# Mutating a nanobody against a DUF1488 family protein

The target was a DUF1488 family protein from Alcaligenaceae.

Target sequence: MGVDESVKYQISPARIIFSFHTAENQKVIAQVSLYALERLVGRELRNADMCLEAYVLHKEAIHSVVLDRRGTSDSELITVTLPDVLKIKLTANEASLDAS

Starting nanobody, numbered sequentially along the chain: QVQLVESGGGVVQAGGSLRLSCAASGSTSDIKQMAWYRQAPGNVRRLVAAISVRLGITNYEDSVRGRFTISRDNAENTVSLQMNSLKPEDTAIYYCNVVRSNRRYFEIRSSWGQGTQVTVSS

A model of the two together, with the target as the first chain:
């Protein structure tokens, strides 16, 4: 059964602010930058709807970055950025050659 | 409210192919993504493939990349998963998933099908 998640586009700086629940049902709030989203989908994102779609398409990977960086006592709001997206690719599979 | 009807599951030998289909009906205008997930016994439900409605971009789990193809038809309310070169580890219940946005864009909601069994025998 799916769980409703909050998601909001913010203009300055451009990003998606979102929430989700962990497997332990703990609510987490985080954000992802425009540049990170654009790198994930490989194209320019020109409006809020496109950013939302990019977030939804890659949300499991984005959530995984947030969980990896949180630690047990980290109270700082996490922003998934371009460097984090590059780490996603390396962790998942660096041997793939389907980028053509 | 969206209703999802899956079809196409079954039993197939390793190396075989199956095509899953999922038709969405009801309040479909706010759909942002259509996807297939799968769940093997004792495991969590995991994304297999997703397709964004407006952007038309796909996302695949690494283990199925090059073997599975997600597509959405011209009616925009049916999503299919062509599964080629099937392996025993692809055995799972496959669930259709649709993500809709709230009219205010503050909330996204998932709707799920009841699932269809895919069994790949050696």
């Amino acid at each position: 059964m799916g769980v409703d998640e909050s998601v909001k586009y913010q203009i300055s700086p451009a990003r998606i602010i979102f929430s989700f629940h962990t497997a332990e049902n703990q609510k987490v709030i985080a954000q992802v930058s425009l540049y990170a989203l654009e790198r994930l989908v490989g194209r320019e994102l020109r409006n809020a709807d496109m950013c939302l779609e990019a977030y939804v398409l890659h949300k499991e990977a984005i959530h995984s970055v947030v969980l990896d960086r949180r630690g047990t006592s980290d109270s700082e709001l996490i922003t998934v950025t371009l460097p984090d997206v590059l780490k996603i690719k390396l962790t998942a599979n660096e041997a793939s050659l389907d980028a053509s | 409210q969206v209703q999802l009807v899956e079809s196409g599951g079954g039993v197939v030998q390793a190396g075989g192919s199956l095509r899953l289909s999922c038709a969405a009906s009801g309040s479909t205008s706010d759909i942002k993504q259509m996807a297939w997930y799968r769940q093997a016994p004792g495991n969590v439900r995991r994304l297999v493939a997703a397709i964004s409605v407006r952007l038309g971009i796909t996302n695949y789990e690494d283990s199925v990349r090059g073997r599975f193809t997600i597509s959405r038809d011209n009616a925009e309310n049916t999503v299919s998963l062509q599964m080629n070169s099937l392996k025993p580890e692809d055995t799972a219940i496959y669930y259709c998933n649709v993500v809709r946005s709230n009219r205010r864009y503050f909330e996204i909601r998932s709707s799920w099908g009841q699932g269809t069994q895919v069994t790949v025998s050696s």

All structures and effects on binding reported here were computed, not measured.

## I108->G

After I108->G, the predicted affinity for the target was far lower. In the parent (the best design so far), CDR3 residue I108 packed against target strand residues E5 and V7 and formed a backbone hydrogen bond with E5. The mutant could not be placed reliably on the target. Glycine removes the side chain and loosens the backbone, which may have undermined this pairing.

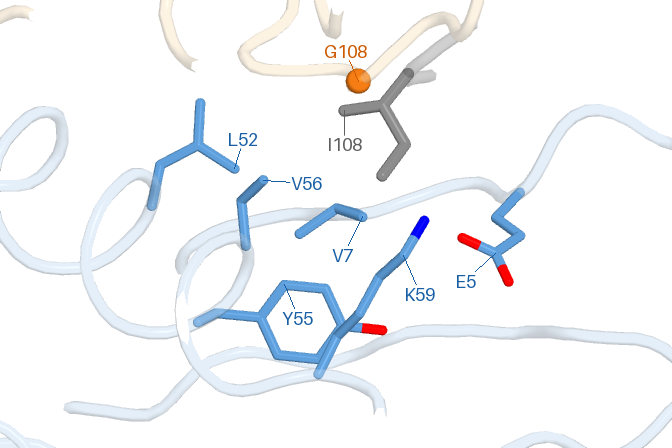
I108->G near target E5, V7 and Y55, with the old side chain gray, the new residue orange and the target's residues blue. These views use one predicted model apiece and draw its polar contacts as dashes; only those that persist from model to model count as bonds in the text.

## R109->P

The R109->P substitution reduced the predicted affinity. R109 in CDR3 had formed a salt bridge with target loop residue D4, whereas proline made no lasting contact. Neighboring I108 also lost its packing and hydrogen bond with target E5 and picked up target Y55, suggesting that the rigid ring disturbed the adjacent backbone.

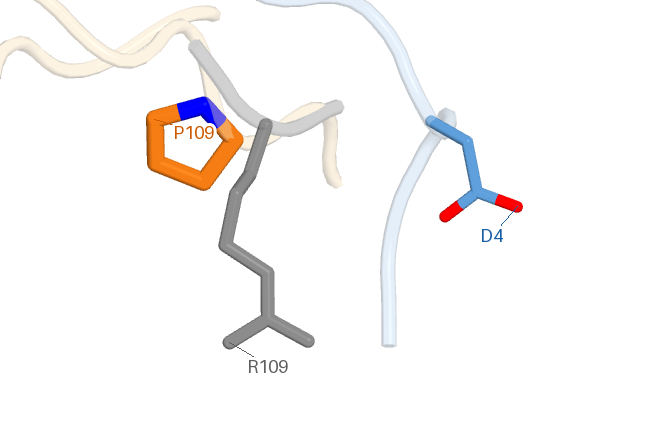
R109->P beside target D4.

## L55->F and V99->A

With L55->F and V99->A, the binder was predicted to bind worse. In CDR2, F55 still packed on target helix residues M50 and E53 but lacked leucine's backbone hydrogen bond to E53. In CDR3, the smaller A99 hardly reached target V56, which valine had covered. Either loss could have been responsible.

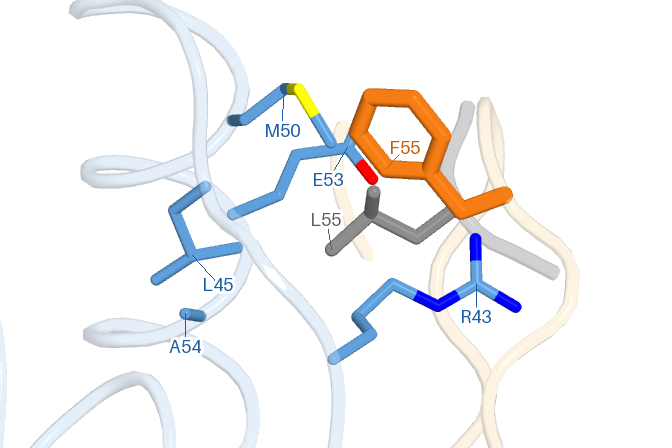
L55->F among target L45, M50, E53 and A54.

## K32->L

The computed effect of K32->L on affinity was beneficial, and this mutant became the parent. Like lysine, the CDR1 leucine packed on target L52 and E53, and binder L55 gained contact with target A54. Lysine had formed no salt bridge here, so a hydrophobic side chain probably suited the surface around target L52 better.

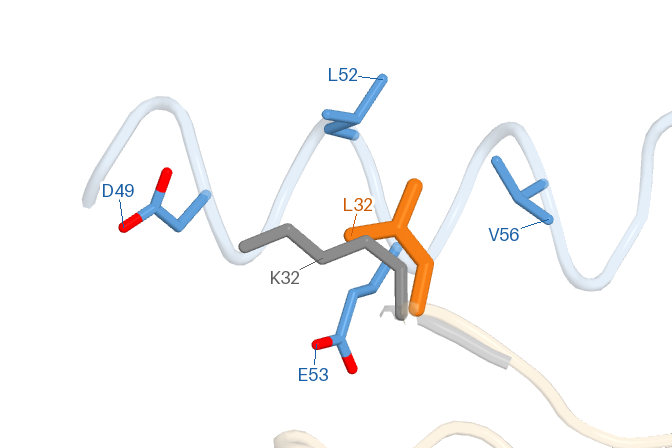
K32->L near target D49, L52, E53 and V56.

## L32->G and R109->D

The verdict on L32->G with R109->D was a severely impaired binder, as modelled. Glycine gave up the packing on target L52 and only grazed target E53. Aspartate replaced the salt bridge to target D4 with a pairing of negative charges. Both changes looked unfavorable, but their shares could not be separated.

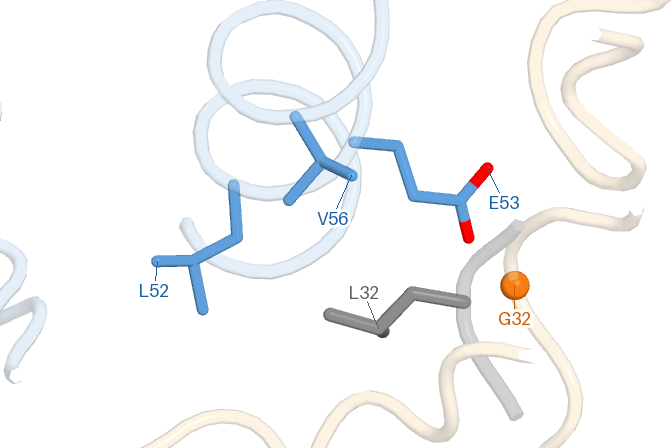
L32->G opposite target L52, E53 and V56.

## L32->S and F106->L

After L32->S and F106->L, the expected affinity was lower. Serine retained contact with target E53 but not L52. In CDR3, L106 kept the backbone hydrogen bond to target V7 and lost phenylalanine's packing on target K8. Once again, a small residue at binder position 32 had left target L52 without that partner.

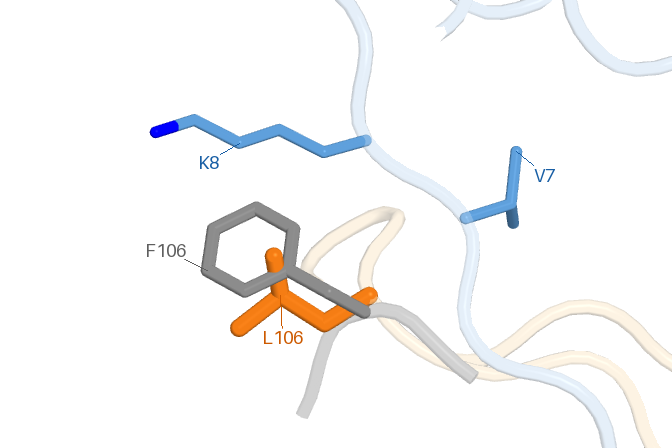
F106->L beside target V7 and K8.

## R103->F and E107->Q

The CDR3 substitutions R103->F and E107->Q were together neutral for predicted affinity, so the parent stayed. R103 had formed a salt bridge with target D49 and packed on target L52, while phenylalanine found no stable partner. Q107 still touched target D4, without glutamate's repelling charge. A loss and a gain may have cancelled.

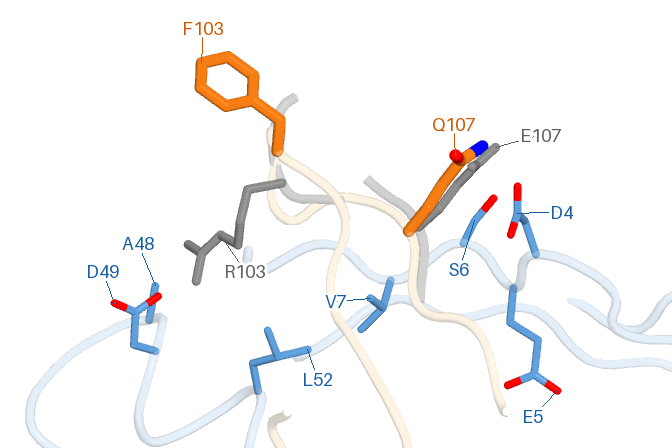
E107->Q and R103->F with target D4, V7, D49 and L52.

## Q33->F and L55->I

With Q33->F and L55->I, the binder was expected to bind far worse. Q33 in CDR1 had packed on target V56 and hydrogen-bonded to the backbone of target L57, while L55 had nestled among target L45, M50, E53 and A54. The mutant had no trustworthy binding pose, so its contacts offered no explanation. The bulky ring or the altered branching might have fitted poorly.

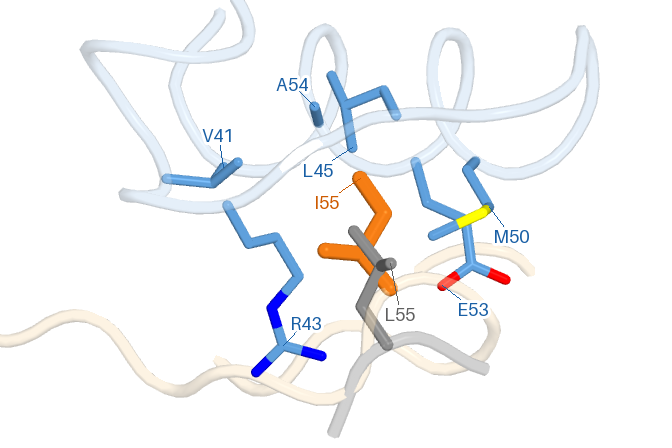
L55->I, laid onto the parent's pose, among target L45, M50, E53 and A54.

## N59->Q and R109->Q

Little effect on affinity was expected from N59->Q with R109->Q, and the parent was kept. In CDR2, Q59 still packed on target L57 but lost asparagine's hydrogen bond to that residue's backbone and its contact with target H58. Q109 touched target D4 without a salt bridge, and framework Y37 lost its hydrogen bond to target E60. The contacts did not explain this tolerance, but these polar links seemed dispensable here.

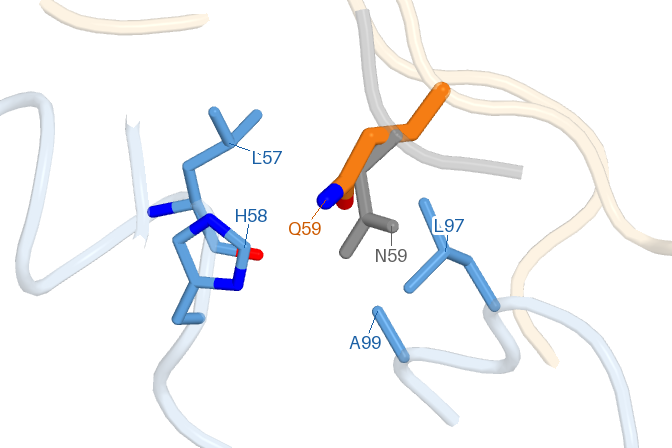
N59->Q near target L57 and H58.

## S52->A and E107->S

The S52->A and E107->S mutant was predicted to be an improved binder and became the parent. In CDR2, serine had only brushed target E53 and L57, whereas alanine packed on both. S107 kept contact with target D4 while removing the like charge. Closer packing, reduced repulsion or both could have supplied the gain.

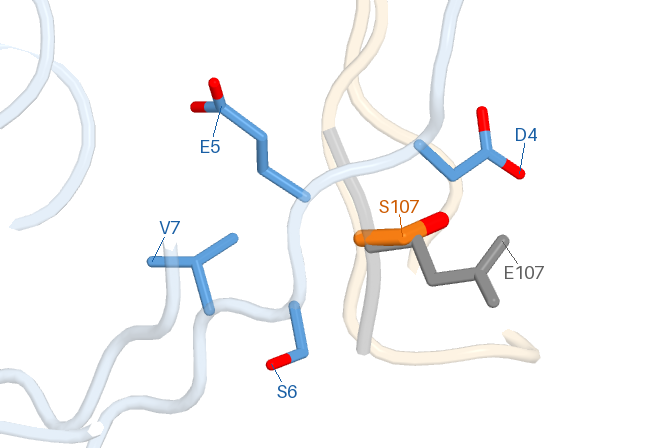
E107->S alongside target D4, E5, S6 and V7.

## F106->L

After F106->L alone, the computed affinity was about the same, and the mutation was not kept. The pose shifted, with L106 packing on and backbone-bonding to target Y9 instead of contacting V7 and K8. Binder R54 gained a salt bridge with target D49, while L32 lost target L52. The aromatic ring thus appeared unnecessary, which pointed to L32->S as the likelier cause of the earlier pair's decline.

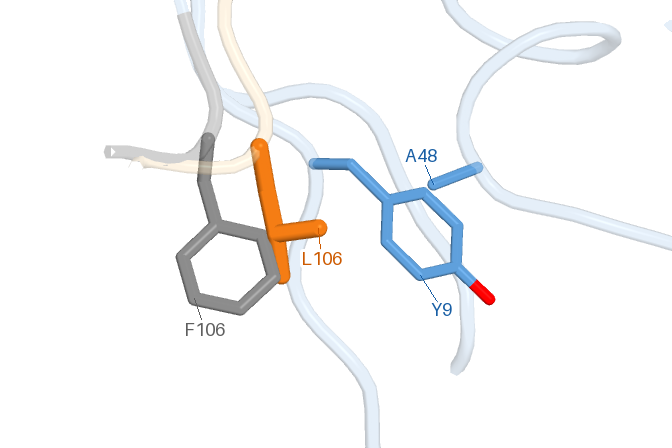
F106->L near target Y9 and A48, with the parent laid onto the new pose.

## Q33->V and F106->L

The Q33->V and F106->L substitutions enhanced the predicted affinity, and both passed into the new parent. Valine traded glutamine's hydrogen bond for packing on target L57 as well as V56. L106 held the backbone bond to target V7. Binder I108 gained contact with target V56, and R54 formed a salt bridge with target D49.

Because F106->L alone had been neutral, Q33->V was the likely source of the gain, plausibly by matching a compact hydrophobic side chain to a hydrophobic patch.

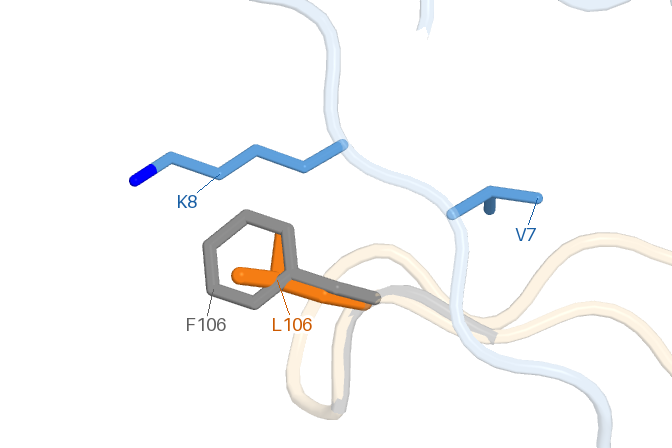
F106->L next to target V7 and K8.

## V99->T and I108->P

As for V99->T with I108->P, the binder ended up binding far worse in the prediction. T99 still packed on target V56, but P108 kept only target V7, losing E5 and V56. The backbone hydrogen bonds from binder positions 106 and 108 disappeared. Proline lacks an amide hydrogen and fits strands poorly, making it the likelier culprit, though threonine was not tested alone.

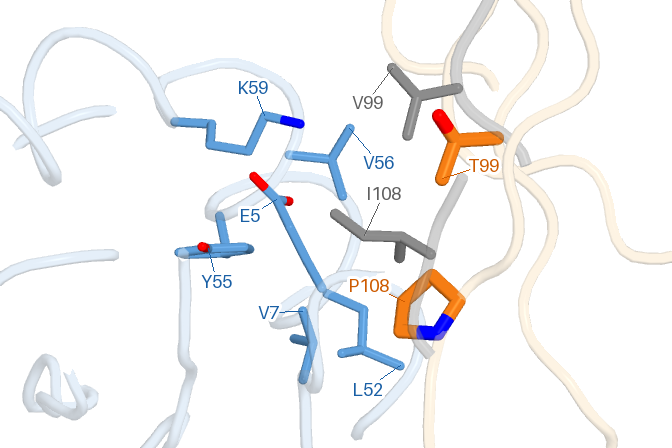
I108->P and V99->T near target E5, V7 and V56.

## I108->V and R109->E

The modelled effect of I108->V with R109->E on affinity was negligible, and the parent remained. In a shifted pose, V108 packed on target V7 and L52 without the hydrogen bond to E5, and E109 made no persistent contact in place of the salt bridge to target D4. New contacts, including binder V33 with target E53, may have compensated.

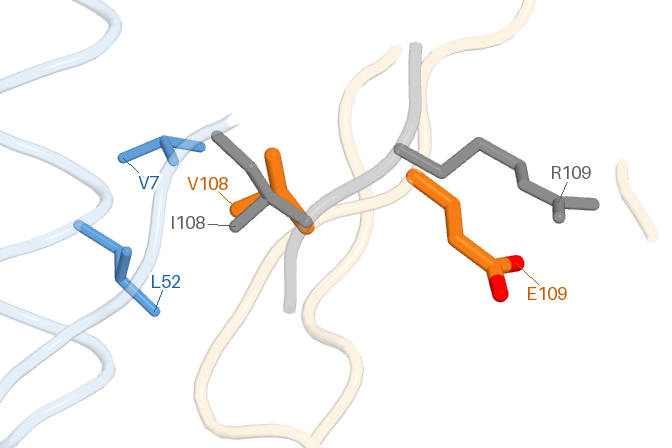
I108->V and R109->E with target V7 and L52, the parent being laid onto the new pose.

## I108->L

The I108->L mutant was an impaired binder by prediction. Leucine preserved the backbone bond to target E5 and the packing on V7 and V56, but exchanged packing on E5 for target Y55. Binder V33 also lost target L57. Hydrophobicity alone was evidently not enough, and the beta-branching shared by isoleucine and valine may have suited this site better.

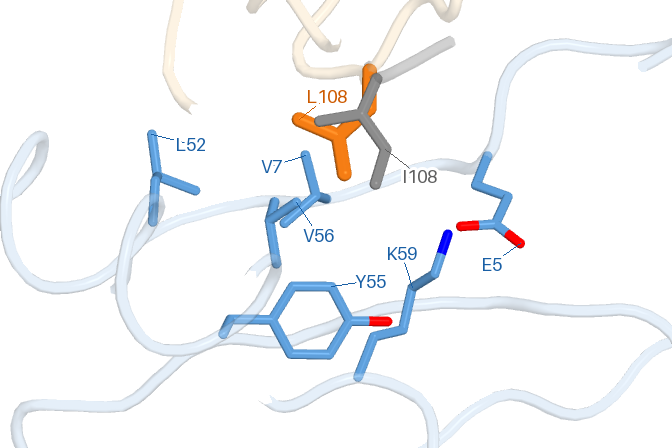
I108->L among target E5, V7, Y55 and V56.

## A52->R

After A52->R, the predicted affinity was far lower. Arginine kept alanine's contact with target L57 but lost E53, forming no salt bridge despite that residue's opposite charge. The pose shifted, pulling binder L32 off target L52 and V33 off target V56 and L57. The site probably had no room for so long a side chain.

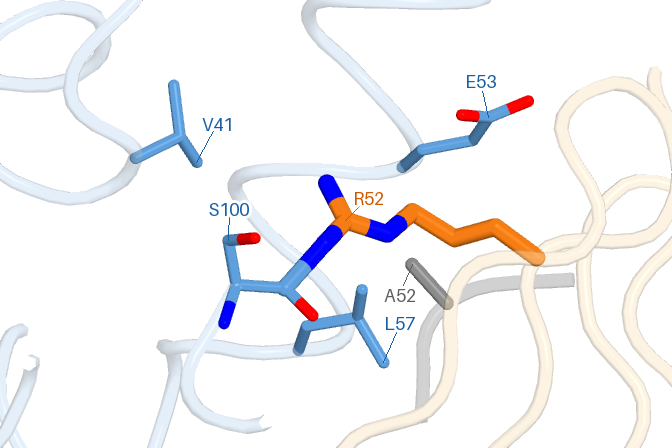
A52->R near target V41, E53 and L57.

## R54->K and R109->F

The R54->K and R109->F substitutions reduced the computed affinity. In CDR2, lysine preserved arginine's salt bridge to target D49 and backbone hydrogen bond to target E53. F109 lost the salt bridge with target D4 and scarcely touched it, making this the more visible, though unproven, cause.

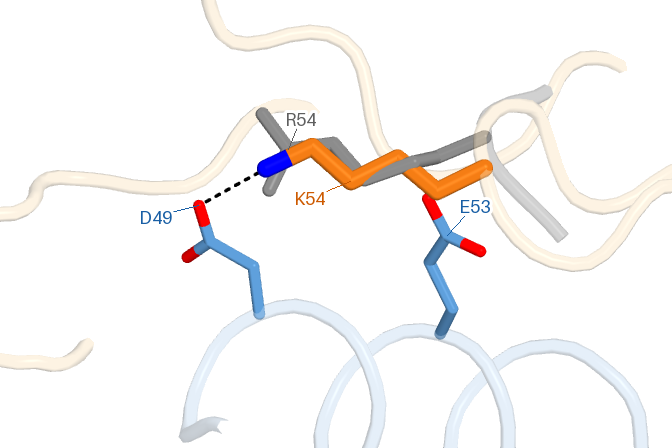
R54->K beside target D49 and E53.

## R109->Y

With R109->Y, the binder was predicted to bind worse. Tyrosine packed on target D4 but could not replace the salt bridge, and binder V33 lost target L57. Since glutamine and glutamate had been tolerated in double mutants, lost charge was probably not the whole reason. A ring may have suited this position less than a long, flexible polar chain.

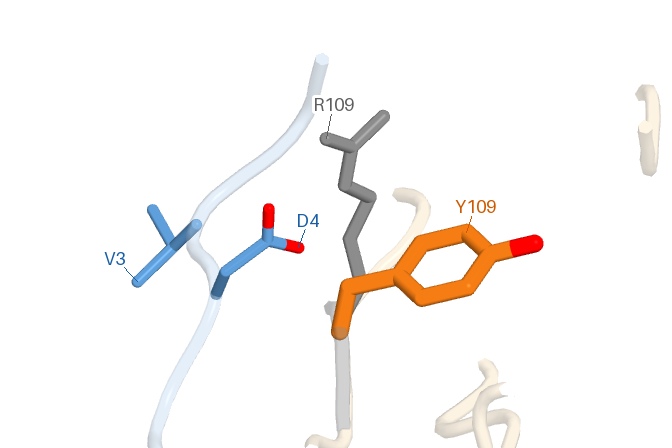
R109->Y beside target V3 and D4.

## The resulting nanobody

The best design carried K32->L, Q33->V, S52->A, F106->L and E107->S. It had a confidently modelled interface and was predicted to bind far better than the starting nanobody.

Final sequence: QVQLVESGGGVVQAGGSLRLSCAASGSTSDILVMAWYRQAPGNVRRLVAAIAVRLGITNYEDSVRGRFTISRDNAENTVSLQMNSLKPEDTAIYYCNVVRSNRRYLSIRSSWGQGTQVTVSS

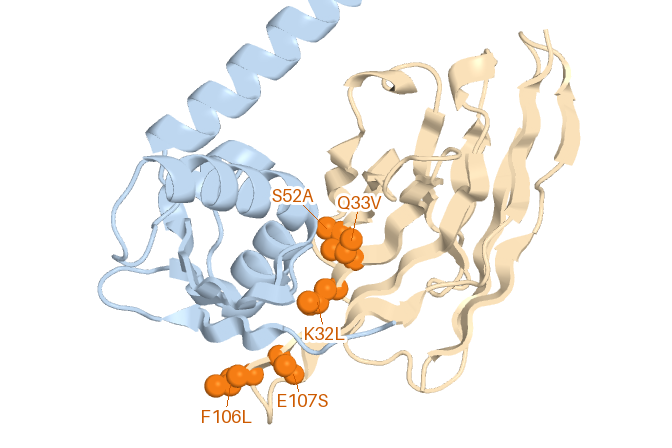
The final complex, with the target pale blue, the binder pale orange and the side chains that differ from the start as orange spheres.

## What the target wanted from a binder

Against the target's helix, the predictions favored closely fitted hydrophobic side chains: binder L32 on target L52, V33 on V56 and L57, and a small A52 on E53 and L57. Binder L55, I57 and V99 completed this packing, and R54 and R103 offered positive charge to target D49.

Along the target's strand, they favored a CDR3 backbone free to pair with E5 and V7, with a beta-branched hydrophobic residue at binder position 108 and either leucine or phenylalanine at 106. Near target D4, the best design had an uncharged residue at 107 and arginine at 109, although that salt bridge was not indispensable.

The predictions argued against glycine or proline at binder position 108, proline or aromatic rings at 109, a long side chain at 52 and, on evidence from double mutants, very small residues at 32.